Substitutions in a minibinder against a Leptospira acyltransferase

The target is an acyltransferase from Leptospira, possibly a single domain of it.

Target sequence: MGRLYLYGADGEIRIGNDCSINTNVVVGGSGGLISIGNDVLIGPNVVLRTADHGTELGELMRKQRHKRGTIIIEDDVWIASNVVVTKDVKISVGSVIAAGAVVTRDTEPYSVNAGIPAKKIGMRRK

Starting minibinder sequence: GEEEFTIDDVKEQYEALKGMSPEELESELKMLLKIYDPDNVNFGFLIGVFYATLLMRAKGDEEEFIEFFKEIMEDPNLTPKKFKRKFRERFAR

Predicted starting complex, target first:
Amino acid sequence: MGRLYLYGADGEIRIGNDCSINTNVVVGGSGGLISIGNDVLIGPNVVLRTADHGTELGELMRKQRHKRGTIIIEDDVWIASNVVVTKDVKISVGSVIAAGAVVTRDTEPYSVNAGIPAKKIGMRRK
Amino acid sequence: GEEEFTIDDVKEQYEALKGMSPEELESELKMLLKIYDPDNVNFGFLIGVFYATLLMRAKGDEEEFIEFFKEIMEDPNLTPKKFKRKFRERFAR
């Protein structure tokens, strides 16, 4: 069962073409932007967290300290099962996120990332 | 650049995989095999965890699986092919 859950009127999800988003994918948090490019694969039970835990209950006026969370997933990215992506992360073009990883920092283009927190363990083959 | 895939990463990866259906595991393994670099030992470990997860459902010995990975990860010349061979030798595959 898939779920796309977005808090507040300020939140936005943009999804490009030819994406496959599997079951039980949860977008959680207060507002923010999730931008998903083209040809993106997202496995089951993935969580995309745009919320800053310290900004719940309408702390919008503190925007200079805690901008609304953004997650950018560029084209040709594969996010495997049970991955968590935290706010203000860009998953660069062609990246792979191995199952179970927690992504807390931007990835390099075409990198393969694993672990908690996710770290680059290699590159996609040419 | 590239960071080591450690025994802690193996354990974390296994925990993420063991609740997945066989169909999901096989699908992700197939995708991983399309993109992996055969000369990068980290991918050998990553792929190895998928094989171990599928096999351990039949045998049920998680402690033996972890011990195998501890032993194999100390080999500085390990390749994915060597890993697969040693896996077969250890688990009678």
């Amino acid at each position: 069962m898939g779920r796309l859950y977005l808090y507040g009127a300020d939140g936005e999800i943009r999804i490009g073409n030819d994406c496959s988003i599997n079951t039980n994918v949860v977008v959680g948090g207060s507002g923010g932007l999730i931008s998903i490019g083209n040809d993106v694969l997202i496995g089951p039970n993935v969580v995309l967290r745009t919320a800053d835990h310290g900004t719940e209950l309408g702390e919008l006026m503190r925007k200079q300290r805690h901008k609304r969370g953004t997650i950018i997933i560029e084209d040709d990215v594969w996010i495997a099962s049970n991955v968590v992506v935290t706010k203000d992360v860009k998953i660069s073009v062609g990246s792979v996120i191995a199952a179970g990883a927690v992504v807390t920092r931007d990835t390099e283009p075409y990198s393969v990332n694993a672990g908690i927190p996710a770290k680059k363990i290699g590159m996609r083959r040419k | 650049g590239e960071e080591e895939f450690t025994i802690d990463d193996v354990k974390e990866q296994y925990e993420a995989l063991k609740g997945m259906s066989p169909e999901e595991l096989e699908s992700e393994l197939k995708m991983l095999l399309k993109i992996y670099d055969p000369d990068n030992v980290n991918f050998g470990f990553l792929i190895g965890v998928f094989y171990a997860t599928l096999l351990m459902r039949a045998k049920g010995d998680e402690e033996e699986f972890i011990e195998f990975f501890k032993e194999i990860m100390e080999d500085p010349n390990l390749t994915p092919k060597k890993f697969k061979r040693k896996f077969r030798e250890r688990f009678a595959r």

Every structure and binding verdict here comes from computation, not from experiment.

The first mutant of the binder carries F5W and L46Q, and it is predicted to bind far worse than the starting design, which remains the current lead. F5, in the binder's N-terminal loop, rests on target A114 and I121, while L46 in helix 3 covers target A98. The mutant has no reliable docked structure. Tryptophan may crowd the first site, or glutamine may be too polar for the second.

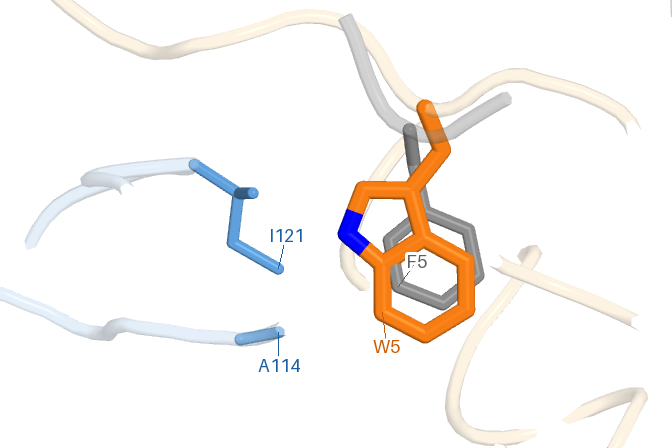
F5W, overlaid on the earlier design's pose beside target A114 and I121, with the old side chain gray, the new one orange and target residues blue. Dashes in these pictures mark polar contacts in a single prediction; the discussion ignores those that don't recur across predictions.

With L33V and N42Y, the modelled interaction gets much weaker, and no clear binding mode emerges. Binder L33 in helix 2 only grazes target R125, but N42 in helix 3 lies against target I121 and hydrogen bonds to its backbone. A bulky tyrosine is unlikely to reproduce that short-range bond, which makes it the stronger suspect.

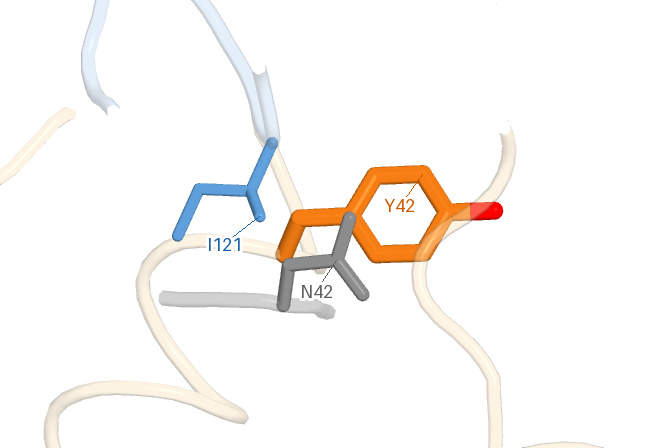
N42Y beside target I121.

Pairing E2D with D9G is predicted to be very damaging. In the current lead, binder E2 lies on target I121 and G122, and D9 in helix 1 forms a salt bridge with target K119. The mutant cannot be placed with certainty. Aspartate keeps the charge at position 2, whereas glycine removes the bridging group and tends to loosen helices, so D9G looks more costly.

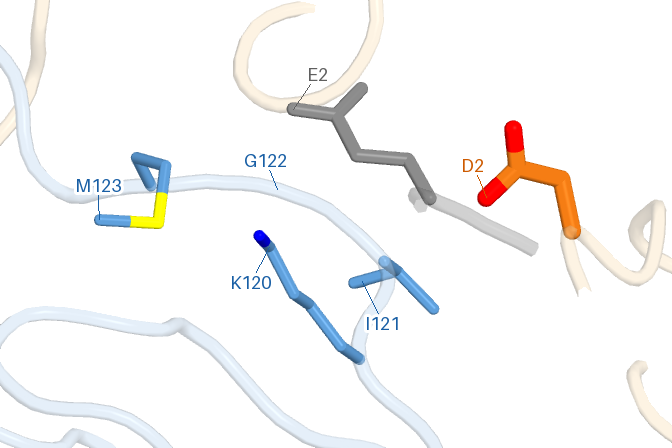
E2D, overlaid on the earlier pose, with target K120, I121, G122 and M123.

The next mutant combines E3Q with N42Y, and predicted binding is sharply reduced, again without a dependable complex. Binder E3 leans on target K119 and pairs its backbone with that of target K120, which glutamine should also manage. N42Y has now accompanied a large loss with different partners, strengthening the inference that the asparagine matters.

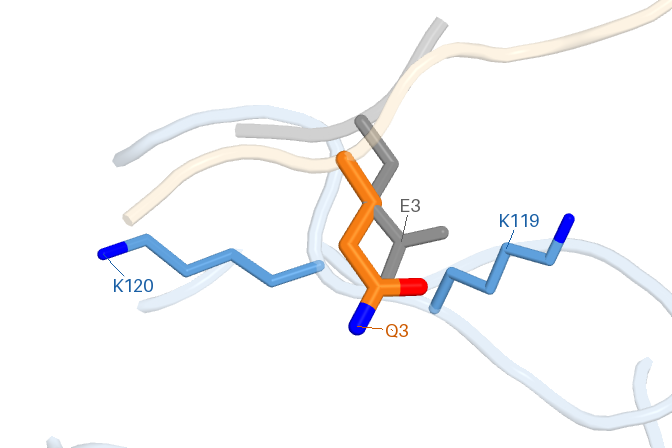
E3Q near target K119 and K120.

D9N and I35D together are predicted to bind far worse, leaving the docking unresolved. Asparagine cannot form the binder's salt bridge to target K119. Binder I35, in helix 2, nestles against target V96 and R124 and makes a backbone-to-backbone bond with R125, so aspartate would put a charge beside a hydrophobic valine. Either substitution could be responsible.

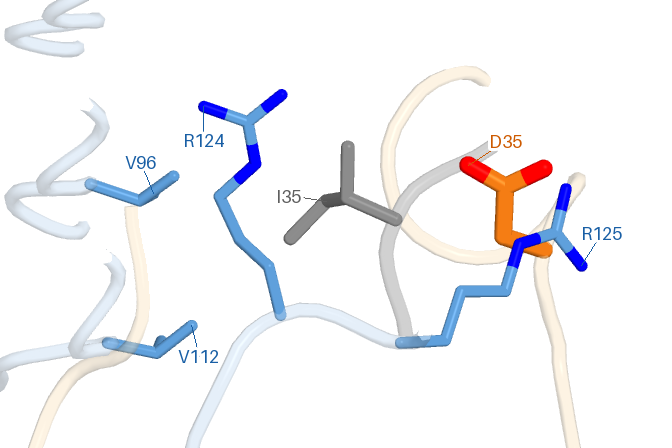
I35D, overlaid on the earlier pose, among target V96, V112, R124 and R125.

For E4Q with E28D, predicted binding is essentially unchanged, and the current lead stays. Binder position 4 bonds to target K119 through its own backbone, which glutamine preserves. In helix 2, the shorter D28 gives up contact with target W78 and A80 but still hydrogen bonds to target S81, including its backbone. Elsewhere, binder M20 and E24 gain contacts while F5 and A16 lose some. The S81 bonds may be the main job of position 28.

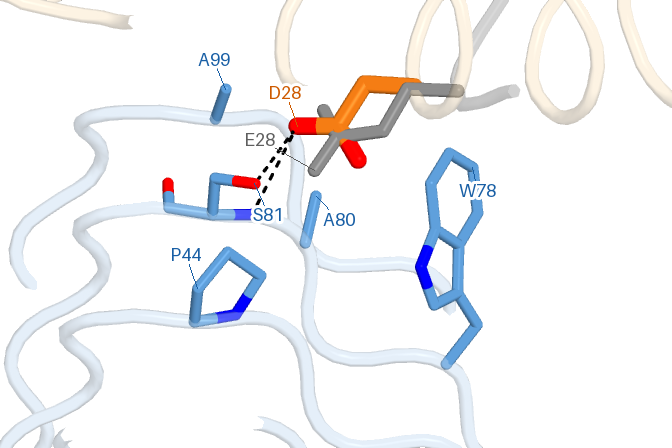
E28D with target P44, W78, A80, S81 and A99.

A mutant bearing A16S and E28K makes the modelled interaction far weaker and yields no trustworthy arrangement. Binder A16 in helix 1 bonds to target N82 through its backbone, as serine could too. Lysine's side chain, however, cannot accept hydrogen bonds as glutamate and aspartate can, so a loss of the bonds to target S81 is the likelier cause.

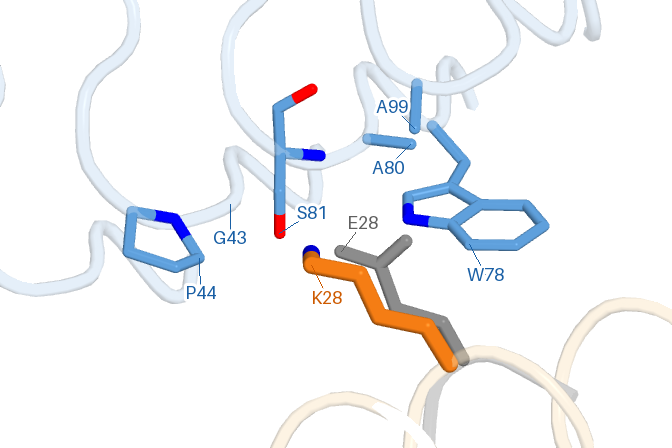
E28K, overlaid on the earlier pose, with target G43, P44, W78, A80, S81 and A99.

T6I plus M20A is predicted to be highly damaging, with no settled position on the target. Binder T6, just before helix 1, only brushes target K119, and M20, in the loop after that helix, sits on target S81. Alanine would shrink the latter contact, and isoleucine might remove a helix-capping hydroxyl, but these modest contacts do not clearly explain so large a drop.

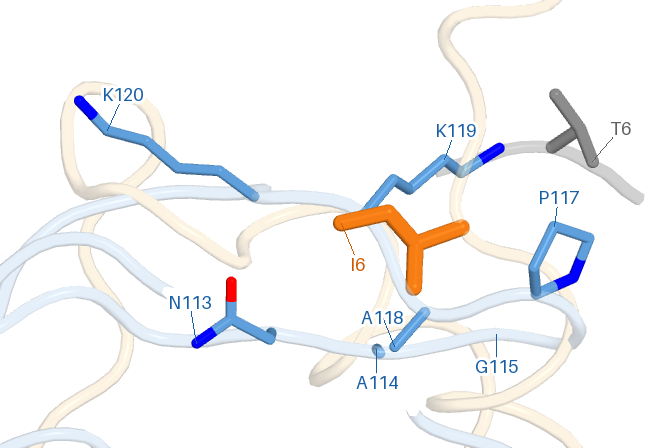
T6I, overlaid on the earlier pose, near target N113, A114, G115, P117, A118, K119 and K120.

With L33E and Y36A, predicted binding is improved, and this mutant becomes the current lead. Both binder positions, near the end of helix 2, previously had only glancing contact with target R125, and both now hydrogen bond to it through their backbones. The new side chains may let this segment settle closer, and glutamate's charge could suit the arginine, though no salt bridge appears. Neither substitution can be credited alone.

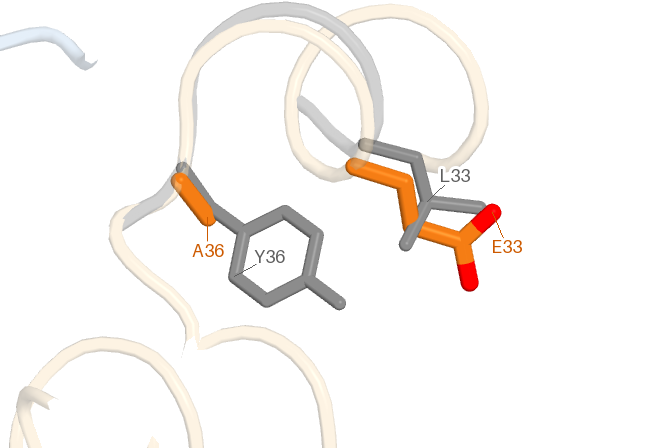
Y36A and L33E, with no target residue near enough to be drawn.

On this new background, I35W with L46A is predicted to bind much worse, and its placement is uncertain. Tryptophan may overfill the space that binder I35 occupies by target V96 and R124, while alanine may leave a gap over target A98. Both alter the size of a hydrophobic contact considerably.

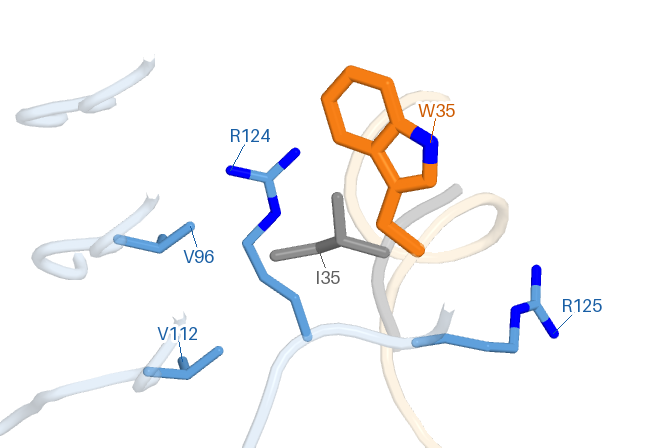
I35W, overlaid on the earlier pose, among target V96, V112, R124 and R125.

Combining E2K, Q13S, L17I and M31L greatly reduces predicted binding and gives no credible complex. Binder E2 lies on target I121 and G122, Q13 and L17 in helix 1 skim target A99, and M31 in helix 2 presses on target L41 and W78. Lysine might be repelled by nearby target K120, or branched leucine might fit less well than flexible methionine, but the effects cannot be separated.

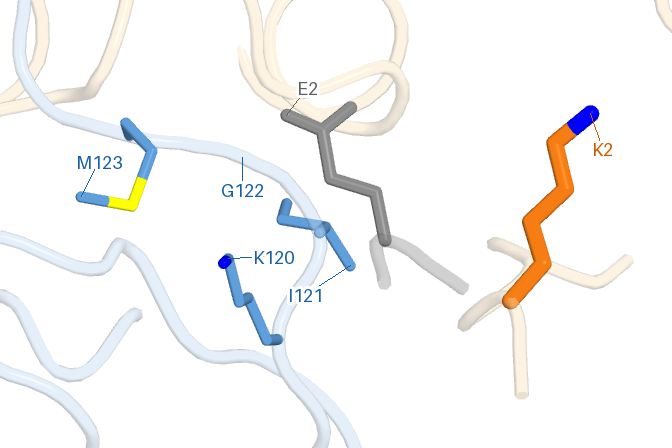
E2K, overlaid on the earlier pose, with target K120, I121, G122 and M123.

The modelled interaction also gets far weaker with E12L and Q13R, both in helix 1. Binder L12 still touches target I116 but loses glutamate's hydrogen bond to that residue's backbone. Binder R13 gains a bond to the backbone of target A99, and L46 reaches target I121. These contacts do not account for the loss, a reminder that a new hydrogen bond need not mean a better design.

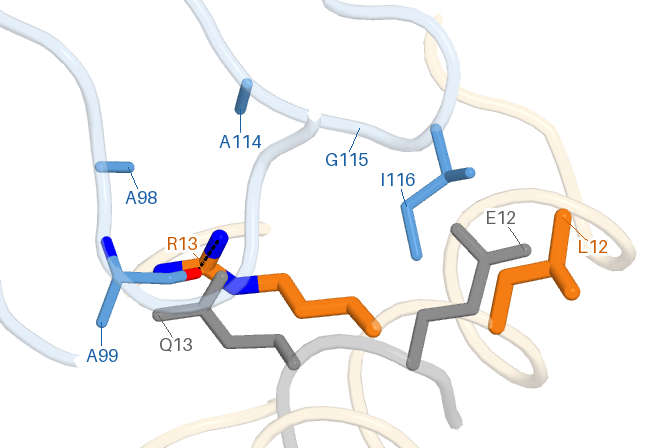
Q13R and E12L with target A98, A99, A114, G115 and I116.

M20Y together with P38A is predicted to bind far worse, with no well-defined docking. These binder loop residues rest on target S81 and R125, respectively. A rigid ring may not fit where methionine does, and removing proline may relax the loop after helix 2. Large losses have now accompanied both a smaller and a bulkier residue at position 20, though never in isolation.

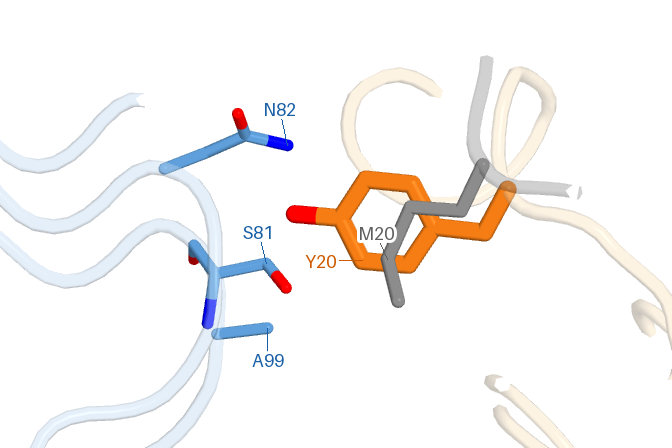
M20Y, overlaid on the earlier pose, near target S81, N82 and A99.

E2Y and Y14F are predicted to be tolerated, without displacing the current lead. Binder Y2 keeps the contacts with target I121 and G122 and spreads onto K120 and M123, while position 14 in helix 1 has no lasting target contact with either ring. Position 2 apparently has room for a large side chain, but the extra coverage brings no net gain.

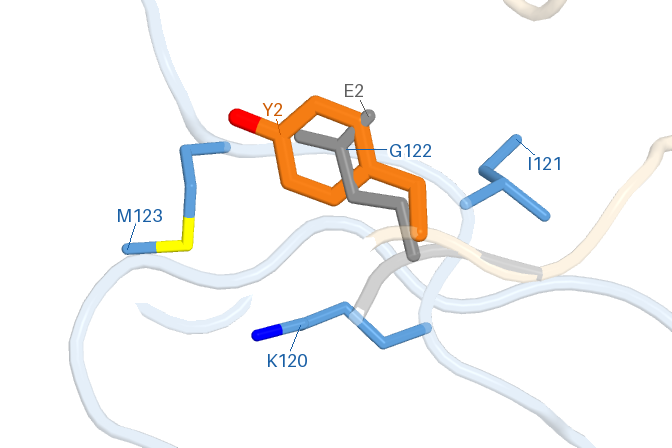
E2Y against target K120, I121, G122 and M123.

A mutant with E4P, F5Y, E12Q and I35L leaves predicted binding about the same, so it is not carried forward. Binder P4 retains the backbone bond to target K119, and Y5 still covers target A114 and I121. Binder L35 trades target V96 for W78 while holding R124 and R125, and F43 gains target M123. Binder Q12 stays on target I116 without the hydrogen bond, suggesting that this bond is dispensable. Similar size and shape seem sufficient at positions 5 and 35.

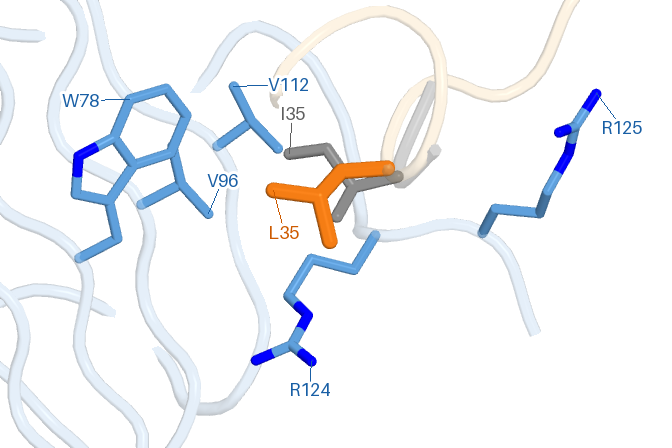
I35L among target W78, V96, V112, R124 and R125.

With E33L and N42H, predicted binding is reduced. Restoring leucine at binder position 33 keeps the backbone bond to target R125, so that bond does not require glutamate. Binder H42 loses the hydrogen bond to target I121 and hardly reaches it, although F43 picks up target M123. As with tyrosine, a ring seems a poor replacement for N42, though the lost charge at 33 may contribute.

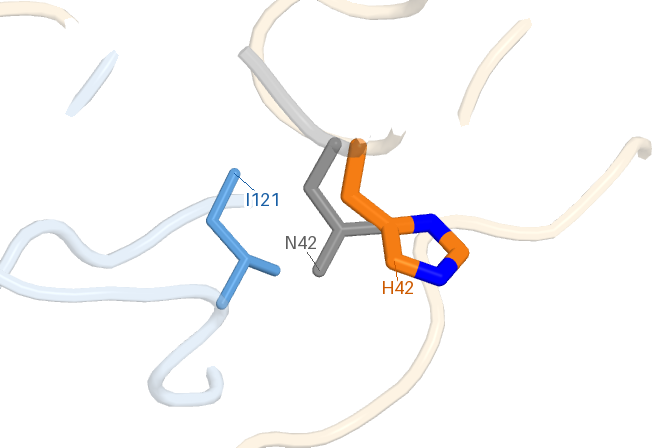
N42H beside target I121.

The pair E24Q and I72Q is predicted to be advantageous, and both substitutions pass into the current lead. In helix 2, binder E24 only grazed target P44, whereas Q24 sits against it and hydrogen bonds to target S81. A neutral amide can donate as well as accept bonds and avoids repelling binder E28, which may suit this site. Position 72 in helix 4 has no persistent target contact, so any contribution is probably indirect. Binder F43 also reaches target M123, as it has in mutants that brought no gain.

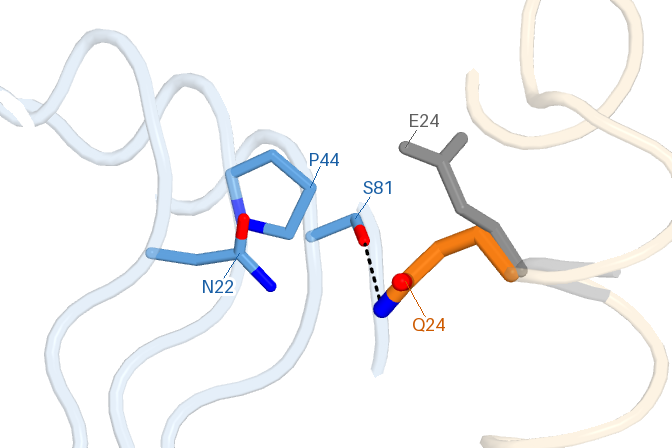
E24Q with target N22, P44 and S81.

Adding E2D, E4P, D8K and F50Y makes the modelled interaction stronger, and this mutant takes over as the current lead. Binder D2 keeps target I121 and G122 and adds a salt bridge to K120, while P4 preserves the backbone bond to target K119. In helix 1, binder K8 reaches the backbone of target I116, where aspartate had no steady contact. Binder Y50 in helix 3 just brushes target A99. The new polar contacts plausibly explain the gain, though neither is isolated. E2D's presence here also points to D9G as the problem in their earlier pairing.

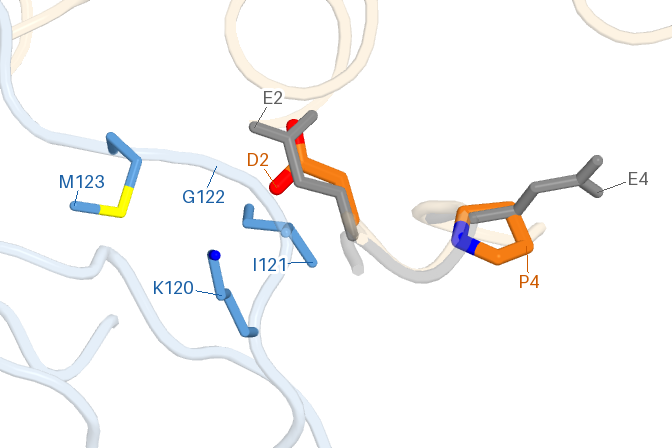
E2D and E4P with target K120, I121, G122 and M123.

This last mutant is the best overall, with a confidently modelled interface, and it is predicted to bind far better than the start. It carries E2D, E4P, D8K, E24Q, L33E, Y36A, F50Y and I72Q.

Final sequence: GDEPFTIKDVKEQYEALKGMSPEQLESELKMLEKIADPDNVNFGFLIGVYYATLLMRAKGDEEEFIEFFKEQMEDPNLTPKKFKRKFRERFAR

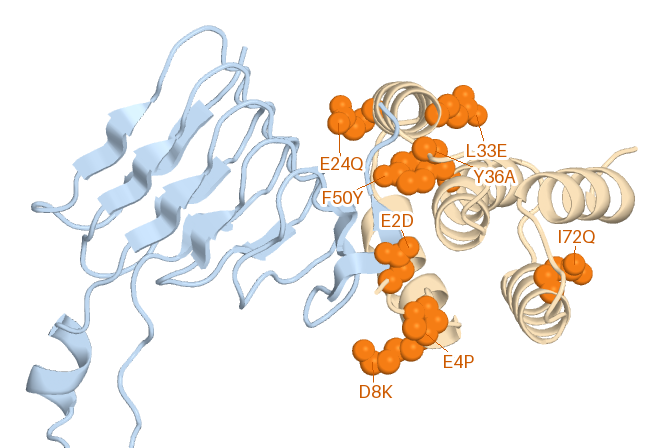
The final complex, with the target pale blue, the binder pale orange and side chains that differ from the start as orange spheres.

The predictions favor a binder that follows the target strand from K119 to M123, with backbone bonds from binder positions 3 and 4, aspartates at 2 and 9 facing target K120 and K119, and asparagines at 40 and 42 bonding to the backbone of target I121. Around target S81 they favor a neutral amide at binder 24, an acid at 28 and methionine at 20, while lysine at binder 8 can reach the backbone of target I116. Hydrophobic contacts complete the interface: phenylalanine or tyrosine at binder 5 on target A114 and I121, binder M31 and L32 on target W78, isoleucine or leucine at binder 35 by target R124, binder F43 across target V112 and I121 to M123, and binder L46 on target A98.

Because substitutions always came in groups, the warnings are inferences. The predictions argue against removing the charge at binder 9, reversing it at 28, placing a ring at 42, using tryptophan at 5 or 35, putting a charge at 35, or making 46 small or polar. They favor keeping these core contacts and adding well-matched polar ones around them.